Student: The target is SKA complex subunit 1, with this sequence: MPFITSDEFNGIPAYMKSRLTYCQINDVIKEINKAVLSKYKILHQPKKSTMSSATRNLYHRFIDEETKDTKGHYFIVEADIKEFTALKIDKRFHVMLNILRHCRRLSEVRGGGLTRYVIT

The starting nanobody, numbered sequentially along its chain, is: EVQLVESGGGLVQPGGSLRLSCAASGGTSSTDIMGWFRQAPGKEREFVAAIFVHTQTTAYADSVKGRFTISADNSKNTAYLQMNSLKPEDTAVYYCAKFRGPLGADWGQGTLVTVSS

Computed backbone of the complex, before any changes:
């Protein structure tokens, strides 16, 4: 996920930014990118013989979460943010996700009781 | 279609260094992730390093932390793997990858690195 540019940040309506700074939004992008890389590390490791039970459970969860609407795209769910980042899932986090959606950095795909944040 | 061209492999003594390069062509996406994997004879392919090209965010396997450095040149669509303090256990075919999502990747043909006295 690319960083938000200064022009993009200045184009975000003030009511949407909720006093968040340019740096705070881009720090969230850094954390999302870390989560994505952590998922790829697990998905592309050798299977079975080298995985702990916890890692194997994550691997199977990642496989089961893929849908036709997410195929060929990077995506994360809230469980990934909890697993791989220090970010708190609170009101401020959801404000930041809304900004990222406005800037077309991600989209939401809902299905099977799960919201997937597809990186665009 | 993405095409990946790897270079820089060879024979090196223990403690030596090599720099691998991987030039990508054809691909698109502002979310490109490039990485290196390796496969030693008789072993499964294992993760070495990955980089989110646009933000320079990196991840490493524990076995190479502090010895290997991944980097990327956005203007050349090229990823590099600087390998220092090489050990015989680093002997493998090294594959470049460009990821297309959680389950998809394009792979290079591999370049052989042999670490031997």
């Amino acid at each position: 996920m690319p960083f938000i540019t200064s022009d993009e940040f200045n184009g975000i309506p003030a009511y949407m930014k909720s006093r968040l700074t340019y740096c705070q939004i881009n720090d969230v992008i850094k954390e999302i990118n870390k989560a994505v890389l952590s998922k790829y590390k697990i998905l592309h490791q050798p299977k079975k013989s080298t995985m702990s039970s916890a890692t194997r459970n994550l691997y199977h969860r990642f496989i089961d979460e893929e849908t036709k609407d997410t195929k060929g795209h990077y995506f994360i769910v809230e469980a990934d943010i909890k697993e791989f980042t220090a970010l708190k899932i609170d009101k401020r986090f959801h404000v930041m996700l809304n900004i990222l959606r406005h800037c077309r950095r991600l989209s939401e795909v809902r299905g099977g009781g799960l919201t997937r944040y597809v990186i665009t | 279609e993405v095409q990946l061209v790897e270079s820089g492999g060879g024979l090196v003594q223990p403690g030596g260094s090599l720099r691998l390069s991987c030039a990508a062509s054809g691909g698109t996406s502002s979310t490109d992730i490039m990485g290196w994997f390796r496969q030693a004879p008789g072993k499964e392919r294992e993760f070495v390093a990955a980089i989110f090209v646009h933000t320079q965010t990196t991840a490493y396997a524990d076995s190479v932390k502090g010895r290997f450095t991944i980097s990327a040149d956005n203007s050349k669509n090229t990823a590099y793997l600087q390998m220092n303090s090489l050990k015989p256990e680093d002997t493998a075919v090294y594959y470049c990858a460009k990821f297309r999502g959680p389950l998809g990747a394009d792979w290079g043909q591999g370049t052989l690195v042999t670490v031997s006295s």

Tutor: All structures here are computed, and each change in binding is a model's judgment of the interface rather than a measurement.

Student: Is binding stronger or weaker with D32N?

Tutor: Weaker, by prediction. Asp32 in the binder's CDR1 only grazes the target's Tyr74. Asparagine keeps the shape but removes the charge, and the mutant cannot be placed reliably, so contacts don't explain the drop.

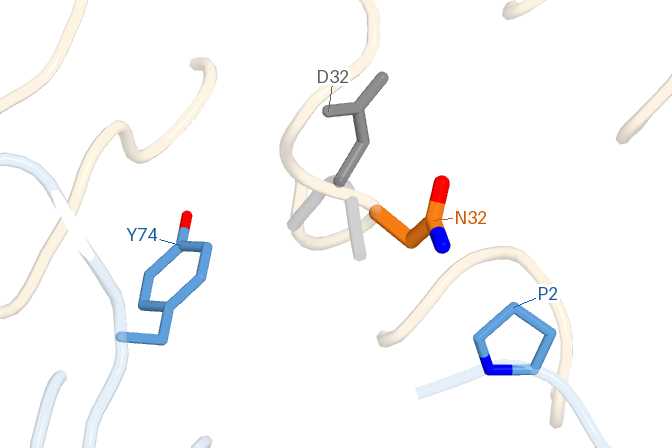
D32N near the target's Pro2 and Tyr74, with the old side chain gray, the new one orange and target residues blue. Each close-up shows one of several predicted models, with close polar atoms joined by dashes; the text follows the consensus of the predictions, so the two can differ.

Student: Would L103I be an upgrade?

Tutor: More of a wash, the model says. Leu103 in CDR3 rests against the target's Leu43, Ile63 and Glu66. Isoleucine is similarly greasy, but this mutant's placement is uncertain. The starting design remains the template.

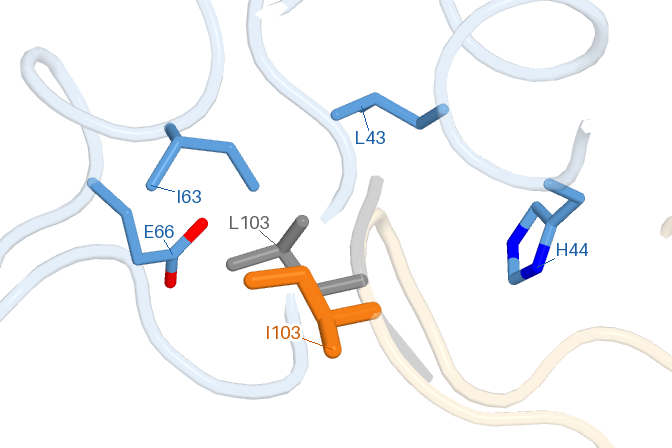
L103I with the target's Leu43, His44, Ile63 and Glu66.

Student: Do D32F, A59T and F99Y together raise, lower or preserve binding?

Tutor: They are predicted to lower it. The binder's Ala59 touches the target's Leu37, while Phe99 in CDR3 nestles among the target's Tyr40, His44 and Tyr74. Each replacement is bulkier, but without a dependable structure none can be singled out.

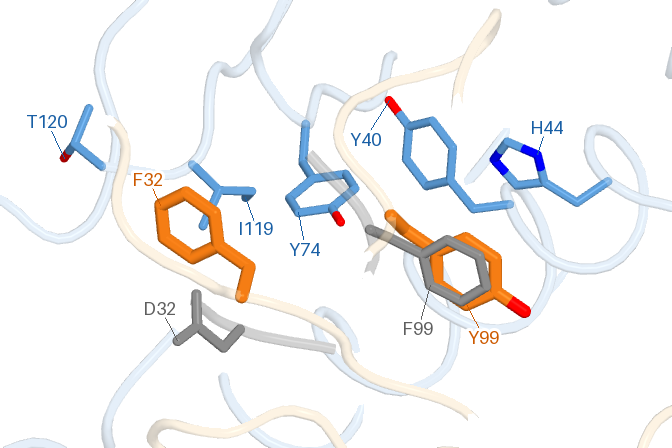
F99Y and D32F with the target's Tyr40, His44, Tyr74, Ile119 and Thr120.

Student: What does D32M do to the interaction?

Tutor: It loosens the modelled interaction, and the binding position is unresolved. Both methionine and asparagine remove the binder's negative charge here, so that charge may matter despite how little Asp32 touches.

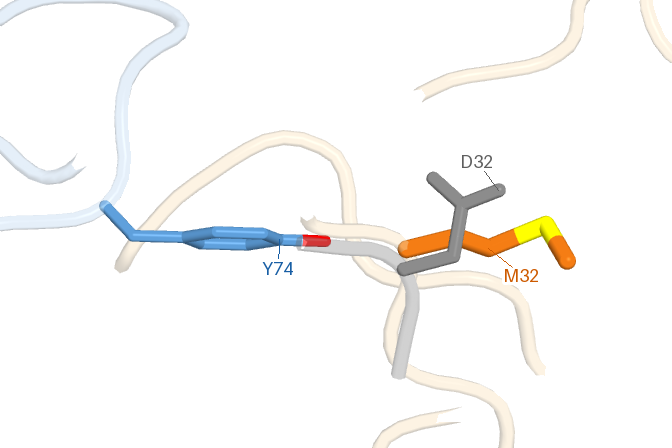
D32M beside the target's Tyr74.

Student: Is F52S with G101E and L103D a gain, a loss or neutral?

Tutor: A predicted loss, with no trustworthy arrangement. Phe52 in CDR2 covers the target's Asn33 and Leu37, and Gly101's backbone hydrogen-bonds to the target's Tyr40. Losing the ring could hurt, as could adding acids to a loop near the target's Glu66.

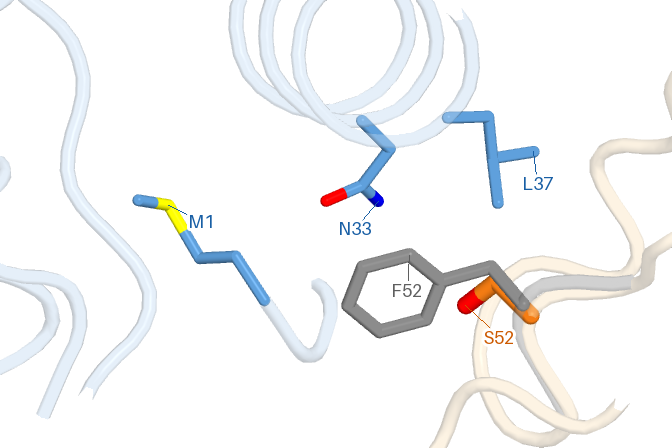
F52S, laid onto the template's pose, with the target's Met1, Asn33 and Leu37.

Student: Stronger or weaker with D32Y, F52L and F99Y?

Tutor: Computed binding is weaker. Leucine keeps binder position 52 hydrophobic, though with less surface to offer the target's Leu37. Asp32 is gone again too, and the uncertain geometry leaves the cause open.

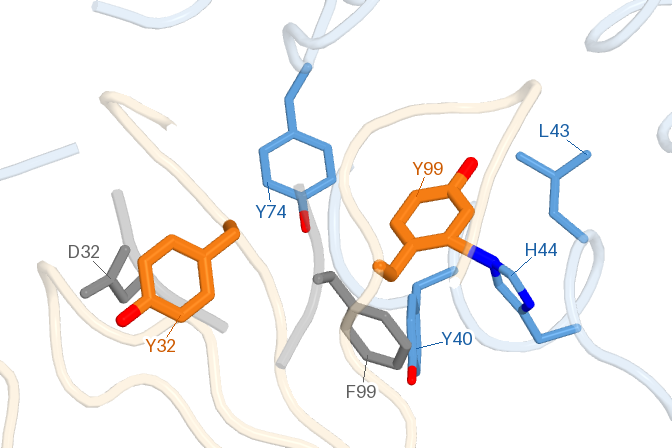
F99Y and D32Y with the target's Tyr40, Leu43, His44 and Tyr74.

Student: Suppose we swap in D32H, I33Y and F99Y. An upgrade?

Tutor: No, a predicted downgrade. Ile33 in CDR1 fits against the target's Leu37, Tyr40 and Tyr74. Tyrosine might crowd that patch, but the model offers no firm structure to check.

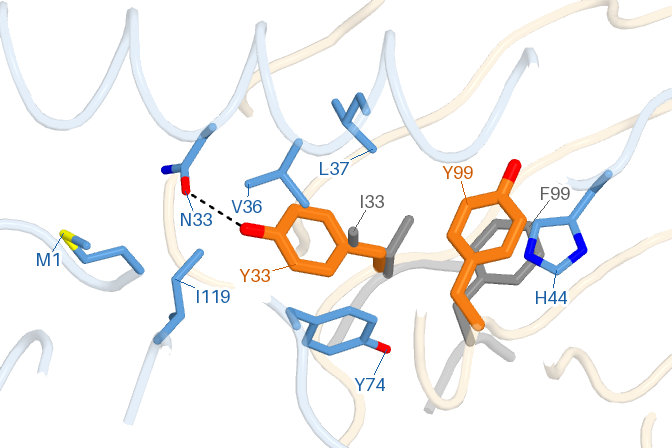
I33Y and F99Y with target residues including Val36, Leu37, His44 and Tyr74.

Student: Which way do I33E, F99Y and P102V move binding?

Tutor: Down, in the prediction, and the fit is again unclear. Glutamate brings a charge to Ile33's hydrophobic spot, which could be costly. Valine replaces CDR3's Pro102, which lies against the target's Tyr40 and Phe75.

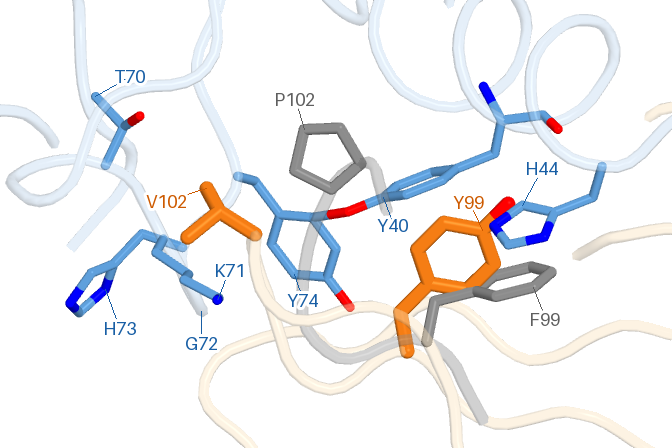
P102V and F99Y, laid onto the template's pose, with target residues including Tyr40, His44 and Tyr74.

Student: What do I51F, T58M and F99Y do?

Tutor: They loosen the predicted interaction, leaving no reliable placement. Ile51 and Thr58 in CDR2 only brush the target's Leu37. Every mutant containing F99Y has fallen behind, but its added hydroxyl never appears alone, so it is only a suspect.

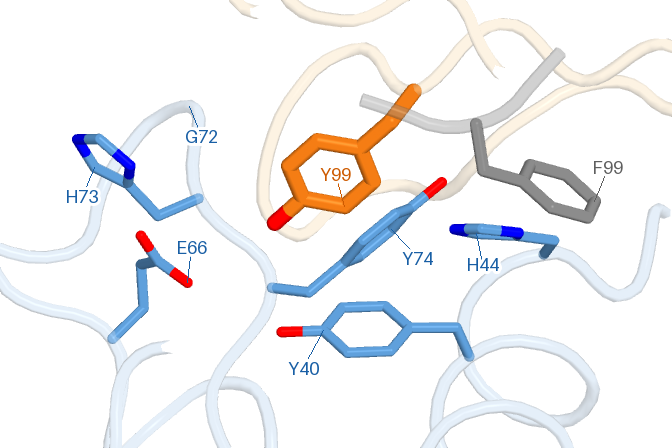
F99Y with target residues including Tyr40, His44 and Tyr74.

Student: Gain, loss or neutral for T31D?

Tutor: Neutral, as modelled. Thr31 in CDR1 leans on the target's Tyr74 and Ile119. Aspartate instead hydrogen-bonds to the backbone of the target's Met1 and touches Pro2, while the binder's Phe99 stops packing on Tyr74. The trade seems even, and the template stays.

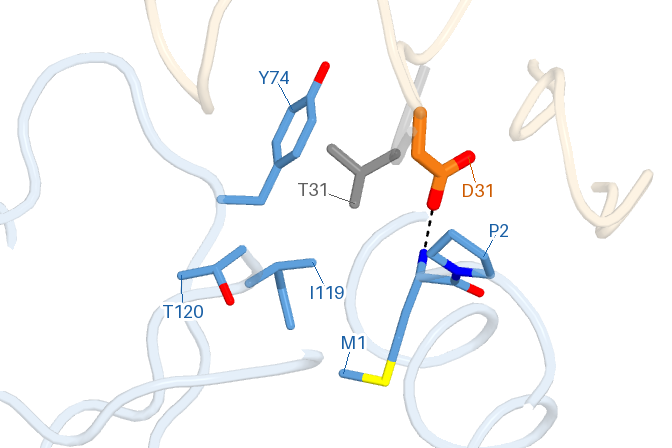
T31D with the target's Met1, Pro2, Tyr74, Ile119 and Thr120.

Student: Are T57I, F99T and G101Y stronger or weaker together?

Tutor: Neither; predicted binding is about equal, so none is kept. Binder position 57 retains the target's Leu37 and exchanges Lys34 for Lys30. Thr99 gives up His44 but still touches Tyr40 and hydrogen-bonds to Tyr74. Tyr101 loses the backbone bond to Tyr40 and reaches the target's Gly72 and His73. The binder's Phe37, Phe47 and Ala50 close around Tyr40, perhaps compensating.

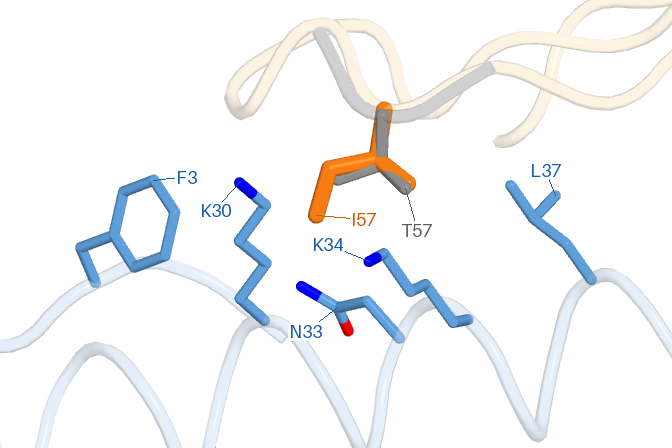
T57I with the target's Phe3, Lys30, Asn33, Lys34 and Leu37.

Student: Would S30R be an upgrade?

Tutor: Yes, a predicted upgrade, and it joins the template. Ser30 in CDR1 simply touches the target's Pro2. Arginine keeps that contact and is long enough to hydrogen-bond to the backbone of the target's Arg104 and Thr120. Those bonds apparently outweigh the like charge of the target's nearby Arg105.

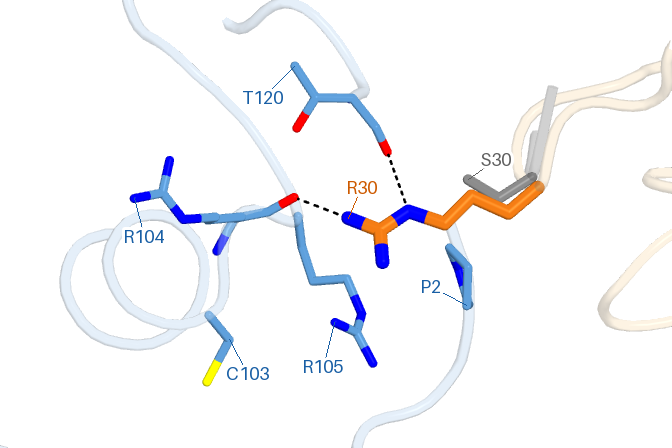
S30R with the target's Pro2, Cys103, Arg104, Arg105 and Thr120.

Student: Do T31N, T58A and L103R raise, lower or preserve binding?

Tutor: They raise predicted binding greatly, and all are carried forward. Asn31 exchanges threonine's packing for hydrogen bonds to the backbone of the target's Met1 and Thr120. Arg103 keeps leucine's contact with the target's Ile63 and forms a salt bridge with Glu66, where leucine had no charge to offer. Position 58 hardly meets the target either way. The new polar contacts probably outweigh what the binder's Thr57 and Phe99 lose with Leu37 and Tyr74, though the credit cannot be divided.

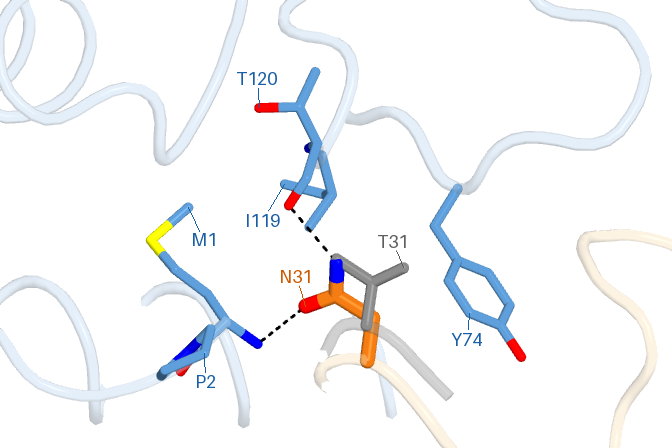
T31N with the target's Met1, Pro2, Tyr74, Ile119 and Thr120.

Student: What does P102G do?

Tutor: It tightens the computed interaction and enters the template. The binder's proline sits against the target's Tyr40, Gly72 and His73, whereas glycine only skims the surface. However, the binder's Phe99 regains its packing on Tyr40 and its backbone bond to Tyr74, and Asn31 meets the target's Ile119. A more flexible CDR3 may let other residues settle better.

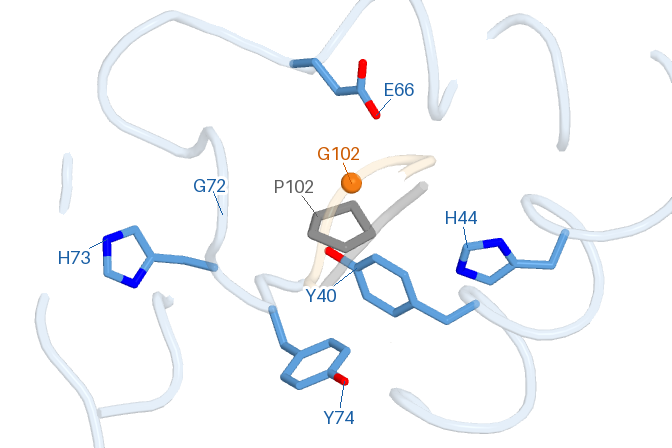
P102G with target residues including Tyr40, Gly72, His73 and Tyr74.

Student: How would you label N31I?

Tutor: A large predicted loss. Isoleucine lies against the target's Tyr74 and Ile119, but its side chain cannot make asparagine's hydrogen bonds to Met1 and Thr120. A new backbone bond between the binder's Gly102 and the target's His73 evidently falls short of replacing them.

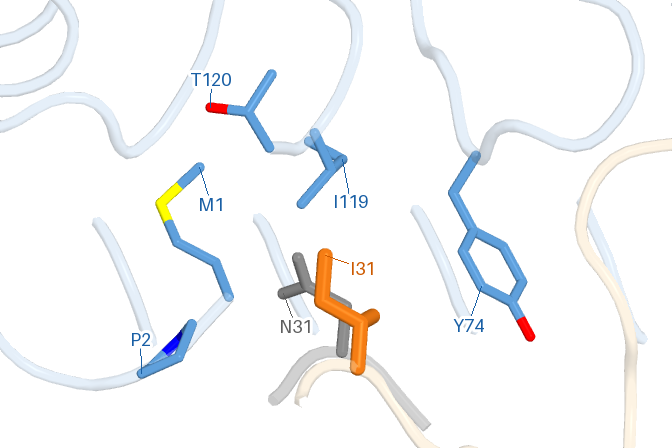
N31I with the target's Met1, Pro2, Tyr74, Ile119 and Thr120.

Student: Stronger or weaker with R30Y, F52W and R100Y?

Tutor: Much weaker, by prediction. Tyr30 keeps the target's Pro2 but loses the bonds to Arg104 and Thr120. Trp52 adds contact with the target's Tyr74 and a bond to Asn33's backbone, while CDR3 position 100 stays peripheral. The binder's Asn31 also parts from Ile119, and Phe99 from Tyr40. Losing Arg30 is a plausible cause, though it isn't isolated.

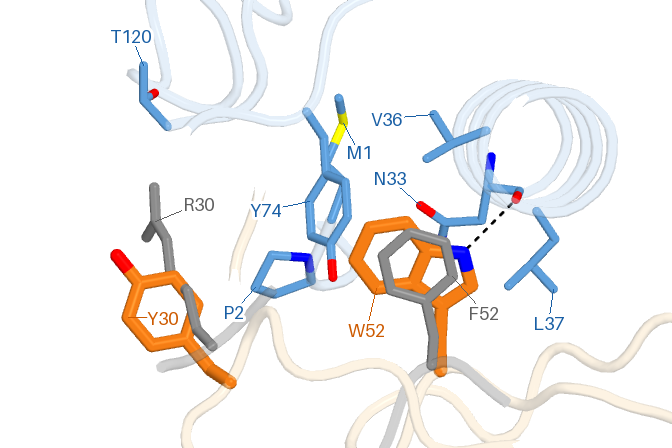
F52W and R30Y with target residues including Pro2, Asn33, Leu37, Tyr74 and Thr120.

Student: Would N31D be an upgrade?

Tutor: No, a steep predicted downgrade. Aspartate keeps the target's Met1 and Ile119 but loses the Thr120 bond, even as the binder's Gly102 gains one to His73. Asparagine's amide can both donate and accept hydrogen bonds, whereas aspartate's carboxylate only accepts. That could also explain why aspartate merely matched threonine earlier.

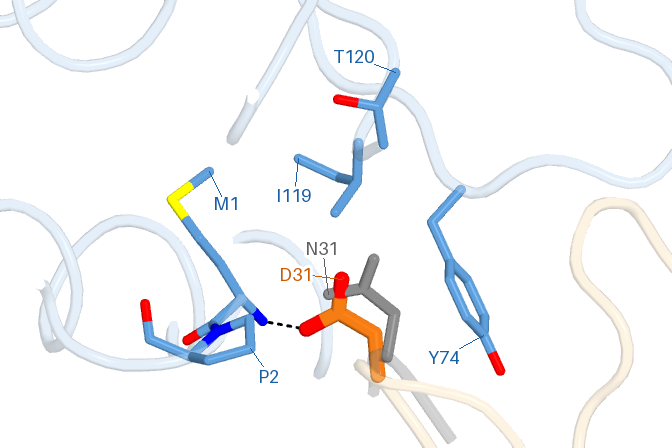
N31D with the target's Met1, Pro2, Tyr74, Ile119 and Thr120.

Student: Which design is best overall?

Tutor: The one carrying S30R, T31N, T58A, P102G and L103R. It has a confidently modelled interface and is predicted to bind far better than the start: EVQLVESGGGLVQPGGSLRLSCAASGGTSRNDIMGWFRQAPGKEREFVAAIFVHTQTAAYADSVKGRFTISADNSKNTAYLQMNSLKPEDTAVYYCAKFRGGRGADWGQGTLVTVSS

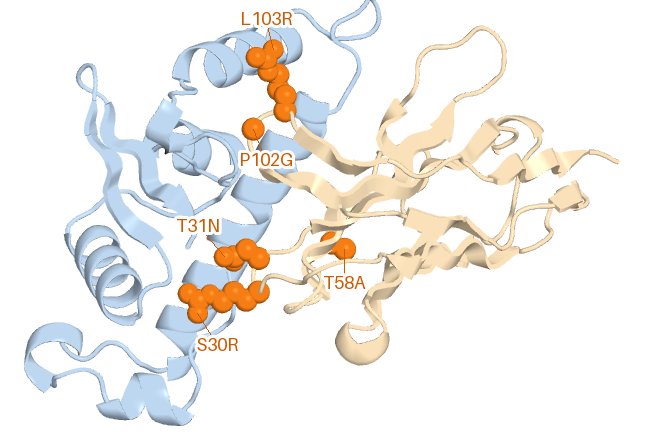
The final complex, with the target pale blue, the binder pale orange and side chains that differ from the start as orange spheres.

Student: So what does this target want from a binder?

Tutor: The predictions favor a hydrophobic center with well-matched polar edges. In the center, the binder's Ile33, Phe52 and Phe99 cover the target's Leu37, Tyr40 and Tyr74, with framework Phe37 and Phe47 against His44 and Lys41. At one edge, they favor a long hydrogen-bond donor, arginine, at binder position 30 and an amide at 31 that links both ends of the target chain. At the other, they favor flexible glycine at 102 and, less certainly, arginine at 103 facing the target's Glu66.

They disfavor replacing the binder's Asp32, or exchanging Asn31 for a greasy or acidic residue. Tyrosine at 99, replacements at 33 and 52, and acids in CDR3 also look risky, though that evidence comes only from combined substitutions.